The binder covered a largely helical surface of a DUF2274 domain-containing protein from Rhizobium, where hydrophobic side chains lay among charged ones and a proline-containing loop formed one edge. All structures and outcomes described here were computational predictions, untested by experiment.

Target sequence: MFSDQGKGPPPKGPMDPELLEIIYKNVEMVHKAARLKTPPHKLAVIAAEMYNELLGRVVDVRDRAIVEAVIPILGNELRKRLLEATSEPGSGKRSAS

Starting antibody Fv: VH: EVQLQESGPSLVKPSQTLSLTCSVTGDSITSGFWSWIRKFPGNKLEYMGYIGYLGSTIYHPSLKSRISITRDTSKNQYYLQLNSVTTEDTATYYCAREEDYYWGQGTSVTVSS VL: DIVLTQSPATLSVTPGDSVSLSCRASQSVNQYLHWYQQKSHESPRLLIKYTSESVSGIPSRFSGSGSGTDFTLSINSVETEDFGMYFCQQYYSSPMTFGGGTKLEIK

This is the structural model for those sequences.
């Protein structure tokens, strides 16, 4: 019996390693472009978060065409969040520290 | 400029729940990793855990059974709950943004009967 | 957990001296080691990130070196405002951990 952790359906079956790898590479690319030296254990957490967000946006993650279209959208949303970390638009980017 | 400010009680009795708030200005808490760190008497620092971009939490294993970190994105605040405190939880508590290493000013909490 | 051992626990110096503070990890942290300064009644301030990378606003007399398990923070010509506590932190592996600190004090 799972406790309710928020919104969305009950946990699905085993995590798809190939899909997770695609998501991890996307997260890594976004952080590298933002000049962040995020360690692998943090990238893994972020990738898991994005995997769960994908499950909430896509009815069937086995549908490659939809998954391939959604992952770049999630990556761009992450990129925008990272850029907004320096507060106002045009204020410059957050320090990599 | 990002600013973090801790708030909450300075005195908590043993067996009670310690509840702290970190108020964040100058940045959205949805844009980074937000942590709680404490400094014990004697200058020992302990990383307690964090809440990530989308709300996932990771806790220090020794605290996992009694710690909770949550957030309210509409208030731009995140919270620490530490259940069943003892005198060994007496410390200065800091909130921090991990990506740029900004720490709040800290709040001193004493656990005493 | 990765244990960080800082030595010495206390270092007494005269302004103008150059000093080195040691941080040793129980296992490799690669280059993911940061140095903080904490003065009385203040929050920690980042001095050096990723072993040796400079931080904006930090005087150039602070420098870091090392790799893997053995790390050093160097202060060239200590100034009176440098007295306080110094901590290392590993950011390589969860749980992230801190060293026990070195107190830099006036002789």
């Amino acid at each position: 019996m799972f406790s309710d952790q928020g919104k969305g359906p009950p946990p699905k079956g085993p995590m798809d390693p190939e899909l997770l790898e695609i998501i991890y590479k996307n997260v890594e690319m976004v952080h590298k472009a933002a000049r962040l030296k995020t360690p692998p254990h943090k990238l893994a957490v972020i990738a898991a978060e994005m995997y769960n967000e994908l499950l909430g946006r896509v009815v069937d993650v086995r549908d490659r065409a939809i998954v391939e279209a959604v992952i770049p959208i999630l990556g761009n949303e992450l990129r925008k969040r990272l850029l907004e970390a320096t507060s106002e638009p045009g204020s410059g980017k957050r320090s990599a520290s | 400029e990002v600013q973090l400010q801790e708030s909450g009680p300075s005195l908590v009795k043993p067996s009670q729940t310690l509840s702290l708030t970190c108020s964040v200005t100058g940045d959205s808490i949805t844009s980074g990793f937000w942590s709680w760190i404490r400094k014990f008497p004697g200058n020992k620092l302990e990383y307690m855990g964090y809440i990530g971009y989308l709300g996932s939490t990771i806790y220090h294993p020794s605290l996992k059974s009694r710690i909770s970190i949550t957030r309210d994105t509409s208030k731009n605040q995140y919270y620490l709950q530490l259940n069943s405190v003892t005198t060994e939880d007496t410390a200065t508590y800091y909130c921090a943004r991990e990506e740029d290493y900004y720490w709040g000013q800290g709040t001193s909490v004493t656990v005493s009967s | 957990d990765i244990v960080l051992t800082q030595s010495p626990a206390t270092l007494s110096v005269t302004p103008g001296d150059s000093v080195s503070l040691s941080c040793r990890a129980s296992q490799s942290v690669n280059q993911y080691l940061h140095w903080y300064q904490q003065k009385s009644h203040e929050s920690p301030r980042l001095l050096i990130k990723y072993t040796s990378e400079s931080v904006s606003g930090i005087p150039s007399r602070f420098s870091g070196s090392g790799s893997g398990t053995d790390f050093t923070l160097s202060i060239n010509s200590v100034e009176t405002e440098d007295f306080g506590m110094y901590f290392c932190q590993q950011y390589y592996s969860s749980p992230m951990t801190f060293g026990g600190g070195t107190k830099l004090e006036i002789k």

Binder residues carry the prefix HC (heavy chain) or LC (light chain) and are numbered sequentially along each chain; residues without a prefix belong to the target. Initially, HC F33 and HC Y53 rested against I46, HC S56 hydrogen-bonded to E49, and salt bridges joined HC E98 to K42 and LC E53 to K37. Each round was built on and compared with the template, the best design up to that point.

Round 1 combined HC G32S, HC S56R and LC S94T, and the result was a predicted loss. Previously, HC G32 had made no stable contact, LC S94 had grazed H41, and HC S56 had bonded to E49 through both backbone and hydroxyl. Arginine may have fitted poorly in place of that serine, but the variant could not be placed reliably on the target, leaving the cause uncertain.

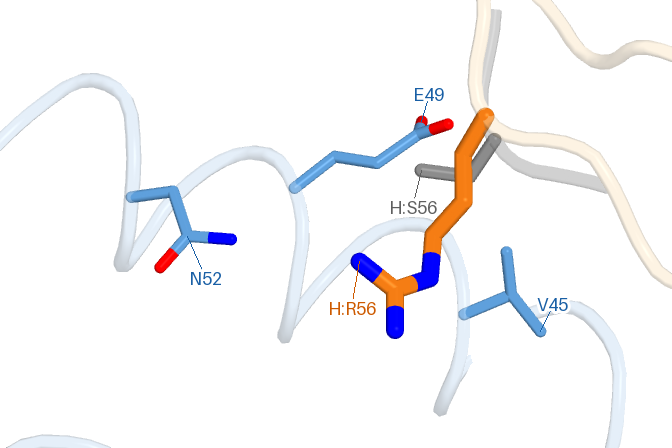
HC S56R near V45, E49 and N52, with the old side chain in gray, the new one in orange and target residues in blue. The close-ups each come from a single predicted structure, whose polar contacts are dashed; the text follows the consensus of the predictions, so the two can differ.

Round 2 introduced HC L54W in CDR-H2, giving a large predicted gain. Leucine had packed only against E49. With a shift in pose, tryptophan reached E49, M50, E53, L78 and R81, and its backbone hydrogen-bonded to E49. The broad indole probably covered both hydrophobic residues and the aliphatic stems of charged ones. This variant became the template.

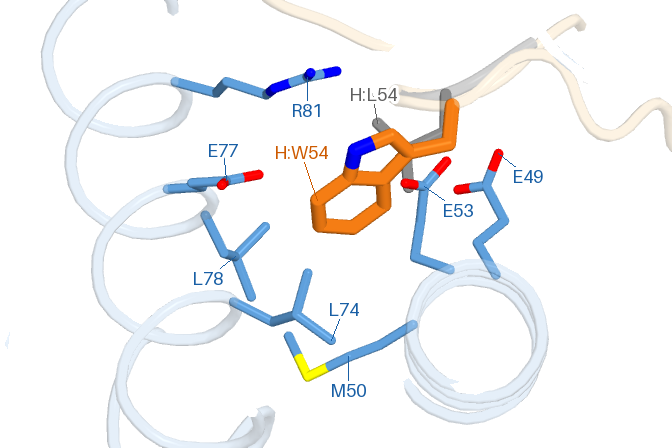
HC L54W among E49, M50, E53, L74, E77, L78 and R81.

Round 3 tested HC G52A in the same loop, with no appreciable predicted change. Glycine had brushed E49, and alanine added only glancing contact with V45 and I46. The pose moved, trading some contacts for others, and the template was kept.

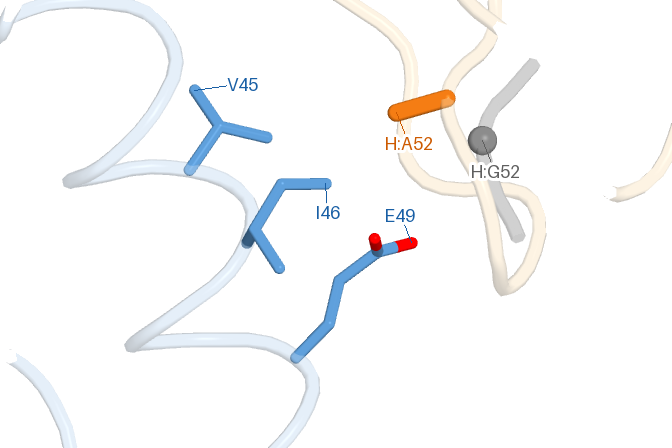
HC G52A beside V45, I46 and E49.

In round 4, HC E98Q in CDR-H3 was computed to be unfavorable. Glutamate had formed a salt bridge with K42, whereas glutamine held no lasting contact. Because the two are nearly the same size, the charge was probably what mattered, and glutamate stayed.

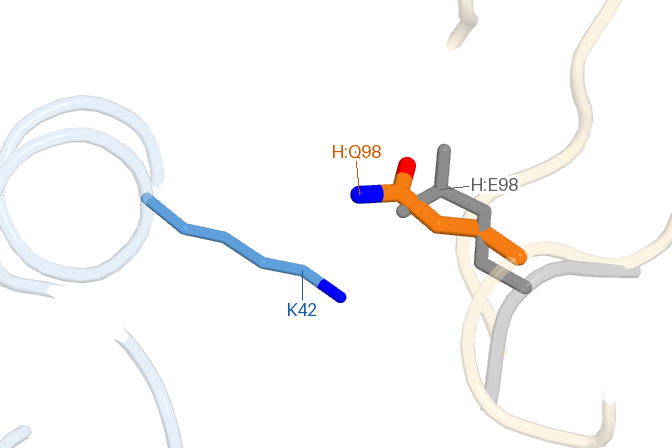
HC E98Q with K42.

Round 5 paired HC Y102K with LC Y91E, and the modelled interface improved. In CDR-L3, the glutamate preserved tyrosine's packing against P39 and backbone hydrogen bond to H41 while adding a salt bridge to K42. In CDR-H3, the lysine gave up tyrosine's contact with P89. The new charge pair was the likelier cause, although this round alone could not separate the mutations. Both entered the template.

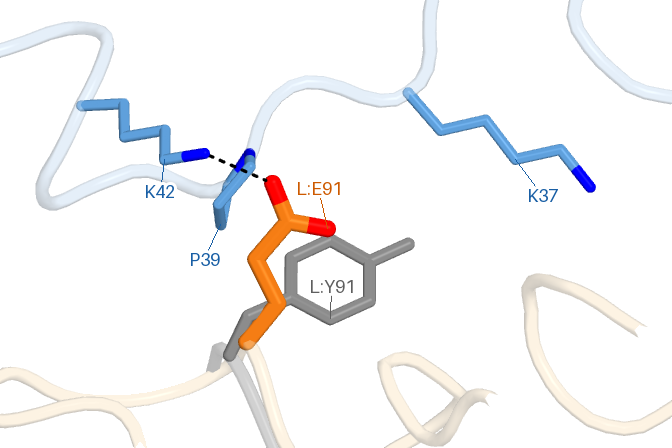
LC Y91E near K37, P39 and K42.

Round 6 made HC Y50S and HC S56H in CDR-H2, and the variant was predicted to bind more weakly. HC S50 lost tyrosine's light contacts with H41, K42 and V45. HC H56 retained the backbone bond to E49 but lacked the side-chain bond. The pose also shifted, and HC E99 replaced LC E91 as a partner of K42. Any of these changes could have contributed, and neither mutation was kept.

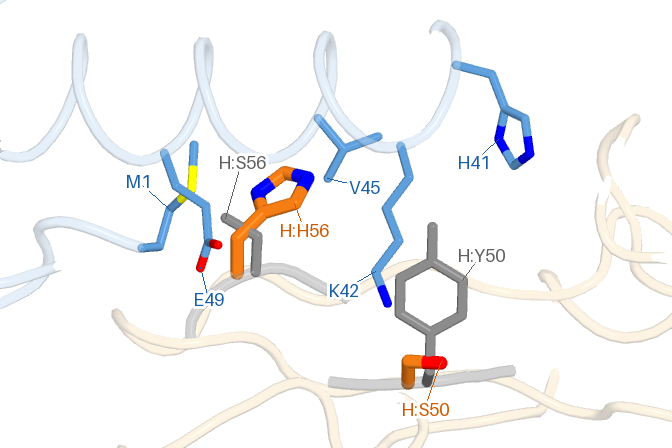
HC S56H and HC Y50S with M1, H41, K42, V45 and E49.

Round 7 brought together HC K102Y, LC Q31N and LC Y92N, leaving the prediction essentially level. Neither residue at HC 102 engaged the target steadily, and the asparagines gave up only marginal contacts with K37 and P39. The template stood.

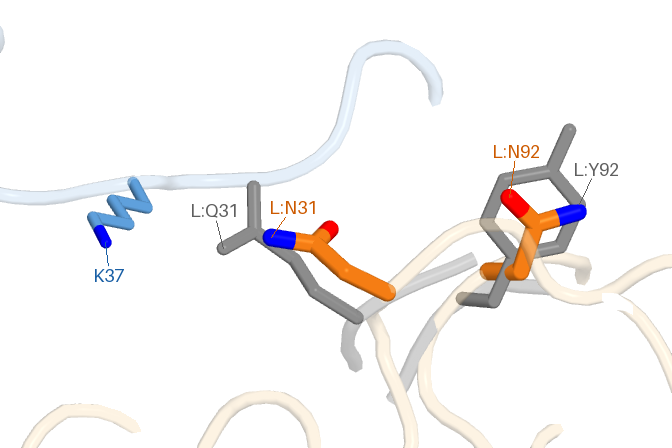
LC Y92N and LC Q31N, shown with K37.

With LC E91Q and LC M96T in round 8, the modelled interface deteriorated. Glutamine kept the backbone bond to H41 but lost the K42 salt bridge and the packing against P39 and K42. The shorter threonine no longer reached H41 and K42 as methionine had. Lost charge pairing and lost packing were both plausible causes, and the pair was discarded.

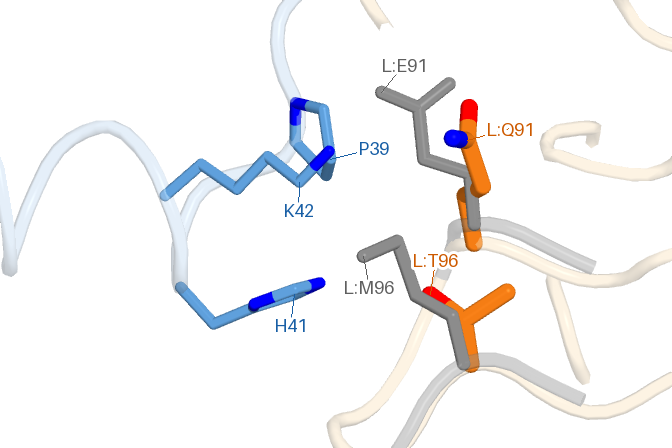
LC E91Q and LC M96T near P39, H41 and K42.

Round 9 combined HC G52A with HC Y53L, and the design was predicted to bind more tightly. Leucine retained tyrosine's contacts with I46 and R81 but dropped those with E49, L78 and L82. Alanine skimmed V45 and E49, while HC Y50 settled against V45. Since alanine alone had been neutral earlier, the leucine or the combination probably mattered, though the contacts did not clearly explain why. Both mutations were carried forward.

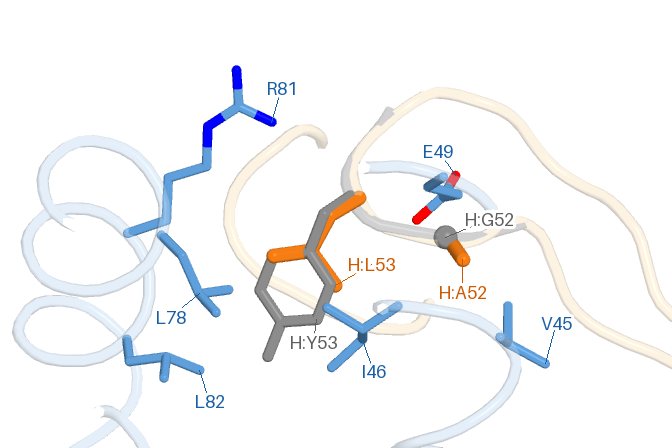
HC Y53L and HC G52A among V45, I46, E49, L78, R81 and L82.

In round 10, HC D27K and HC D100N were computed to be neutral together. In CDR-H1, lysine replaced a like-charge approach to E84 with a hydrogen bond to its backbone. In CDR-H3, asparagine lost aspartate's hydrogen bond to S87. The effects may have cancelled or simply been small, and the template was unchanged.

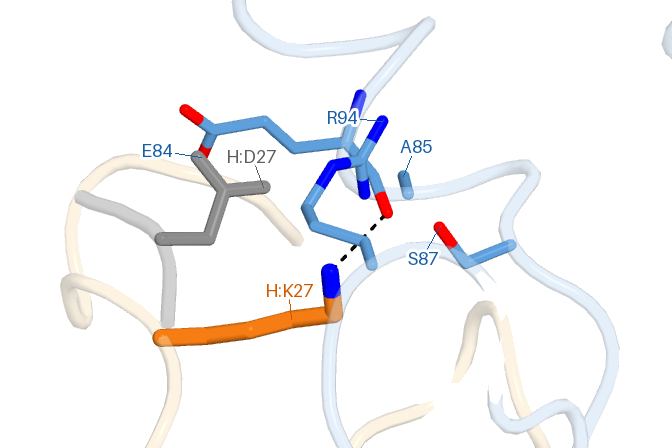
HC D27K near E84, A85, S87 and R94.

Round 11 tested the reversion HC K102Y alone, and predicted binding stayed about the same. Neither side chain had a persistent target contact, and lysine remained in the template. This indifference supported LC Y91E as the source of the gain in round 5.

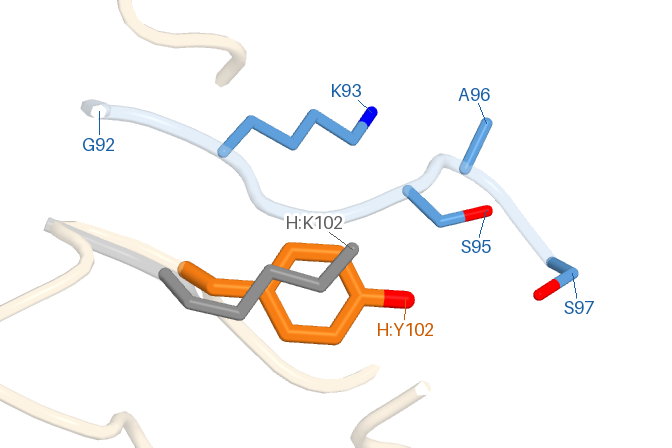
HC K102Y with G92, K93, S95, A96 and S97.

Round 12 joined HC S56Y to LC Y32R, producing a predicted loss. In CDR-L1, arginine reproduced tyrosine's contacts with P39 and the K37 backbone. HC Y56, like histidine before it, lacked serine's side-chain bond to E49. The altered pose also brought HC R71 near the like-charged R81. The missing bond was a recurring suspect, though never isolated, and both mutations were dropped.

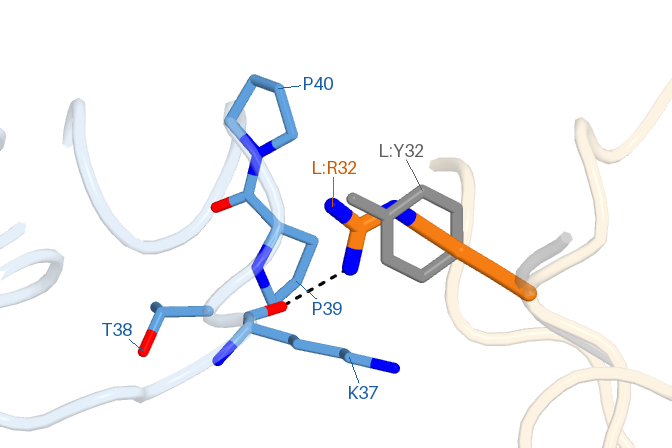
LC Y32R near K37, T38, P39 and P40, with the old binder laid onto the new pose.

In round 13, the combination of HC S31Y, HC W34R and HC K102Y was computed to be favorable. In CDR-H1, serine had packed only against E84, whereas tyrosine spread across K80, R81, E84 and A85. As the pose adjusted, HC G32 formed a backbone-to-backbone hydrogen bond with R81 and HC L53 reached L82, although some packing against V45 was lost. HC 34 and HC 102 had no stable target contact before or after. The added aromatic surface offered the simplest explanation, but HC W34R could have acted indirectly. All three entered the template.

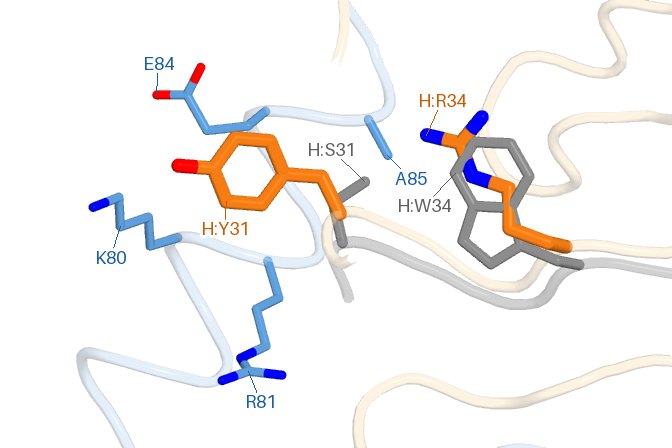
HC S31Y and HC W34R with K80, R81, E84 and A85.

Round 14 introduced HC A52R and HC W54E, and the modelled interface deteriorated sharply. No dependable pose emerged, so the new contacts were unknown. Glutamate removed the broadly packed indole and would have placed negative charge near E49 and E53, while arginine may have crowded the space alanine occupied beside V45. The template was retained.

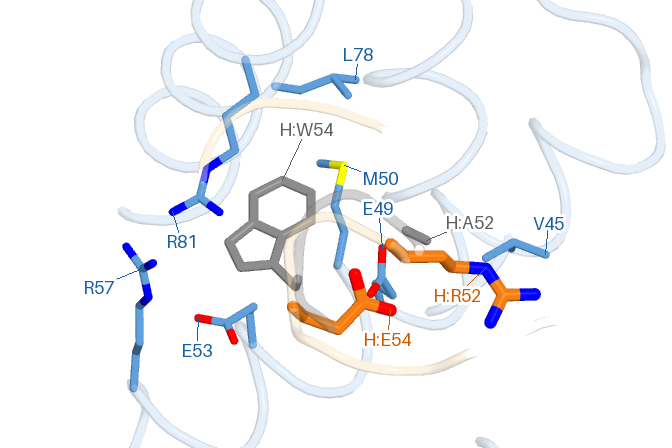
HC W54E and HC A52R laid onto the earlier design's pose, with V45, E49, M50, E53, R57, L78 and R81.

Round 15 examined LC Y92N alone, with no clear predicted effect. Tyrosine had only skirted P39 and H41, and asparagine still brushed H41, suggesting a peripheral position. The mutation was not adopted.

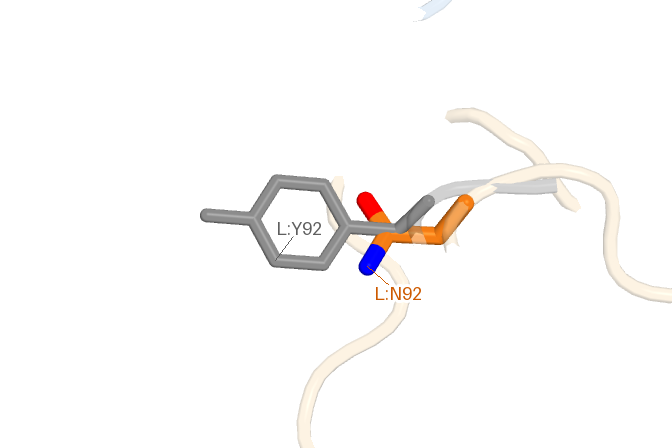
LC Y92N, with no target residue close enough to be drawn.

The best design was therefore that of round 13, carrying HC S31Y, HC W34R, HC G52A, HC Y53L, HC L54W and LC Y91E, with HC 102 back at its original tyrosine. It showed a large predicted gain over the start, and its interface was modelled with confidence.

Final sequence: VH: EVQLQESGPSLVKPSQTLSLTCSVTGDSITYGFRSWIRKFPGNKLEYMGYIALWGSTIYHPSLKSRISITRDTSKNQYYLQLNSVTTEDTATYYCAREEDYYWGQGTSVTVSS VL: DIVLTQSPATLSVTPGDSVSLSCRASQSVNQYLHWYQQKSHESPRLLIKYTSESVSGIPSRFSGSGSGTDFTLSINSVETEDFGMYFCQQEYSSPMTFGGGTKLEIK

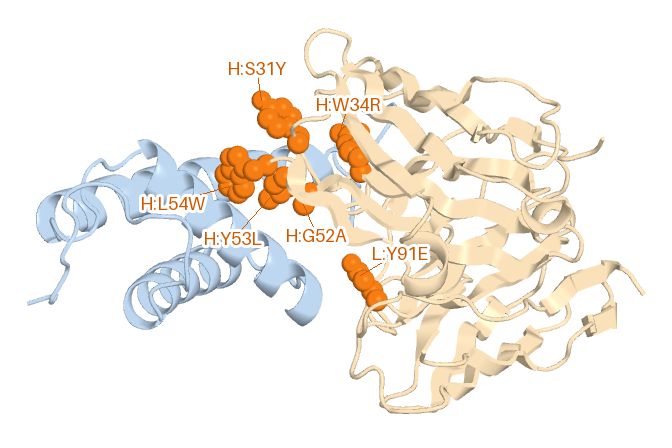
The final complex, with the target in pale blue, the binder in pale orange and side chains that differ from the start as orange spheres.

Overall, the predictions favored broad packing on the target's helices and acidic partners for K42. The strongest evidence supported tryptophan at HC 54, against M50, L78 and their charged neighbors, and glutamate at HC 98. Combined mutations further suggested glutamate at LC 91, leucine at HC 53 against I46, tyrosine at HC 31 over K80 to A85, methionine at LC 96 beside H41, and a small hydrogen-bonding serine at HC 56 facing E49. HC 102 and LC 92 tolerated the alternatives tried. The predictions argued against neutralizing the partners of K42, putting bulky residues at HC 56, or introducing charges at HC 52 and HC 54 together.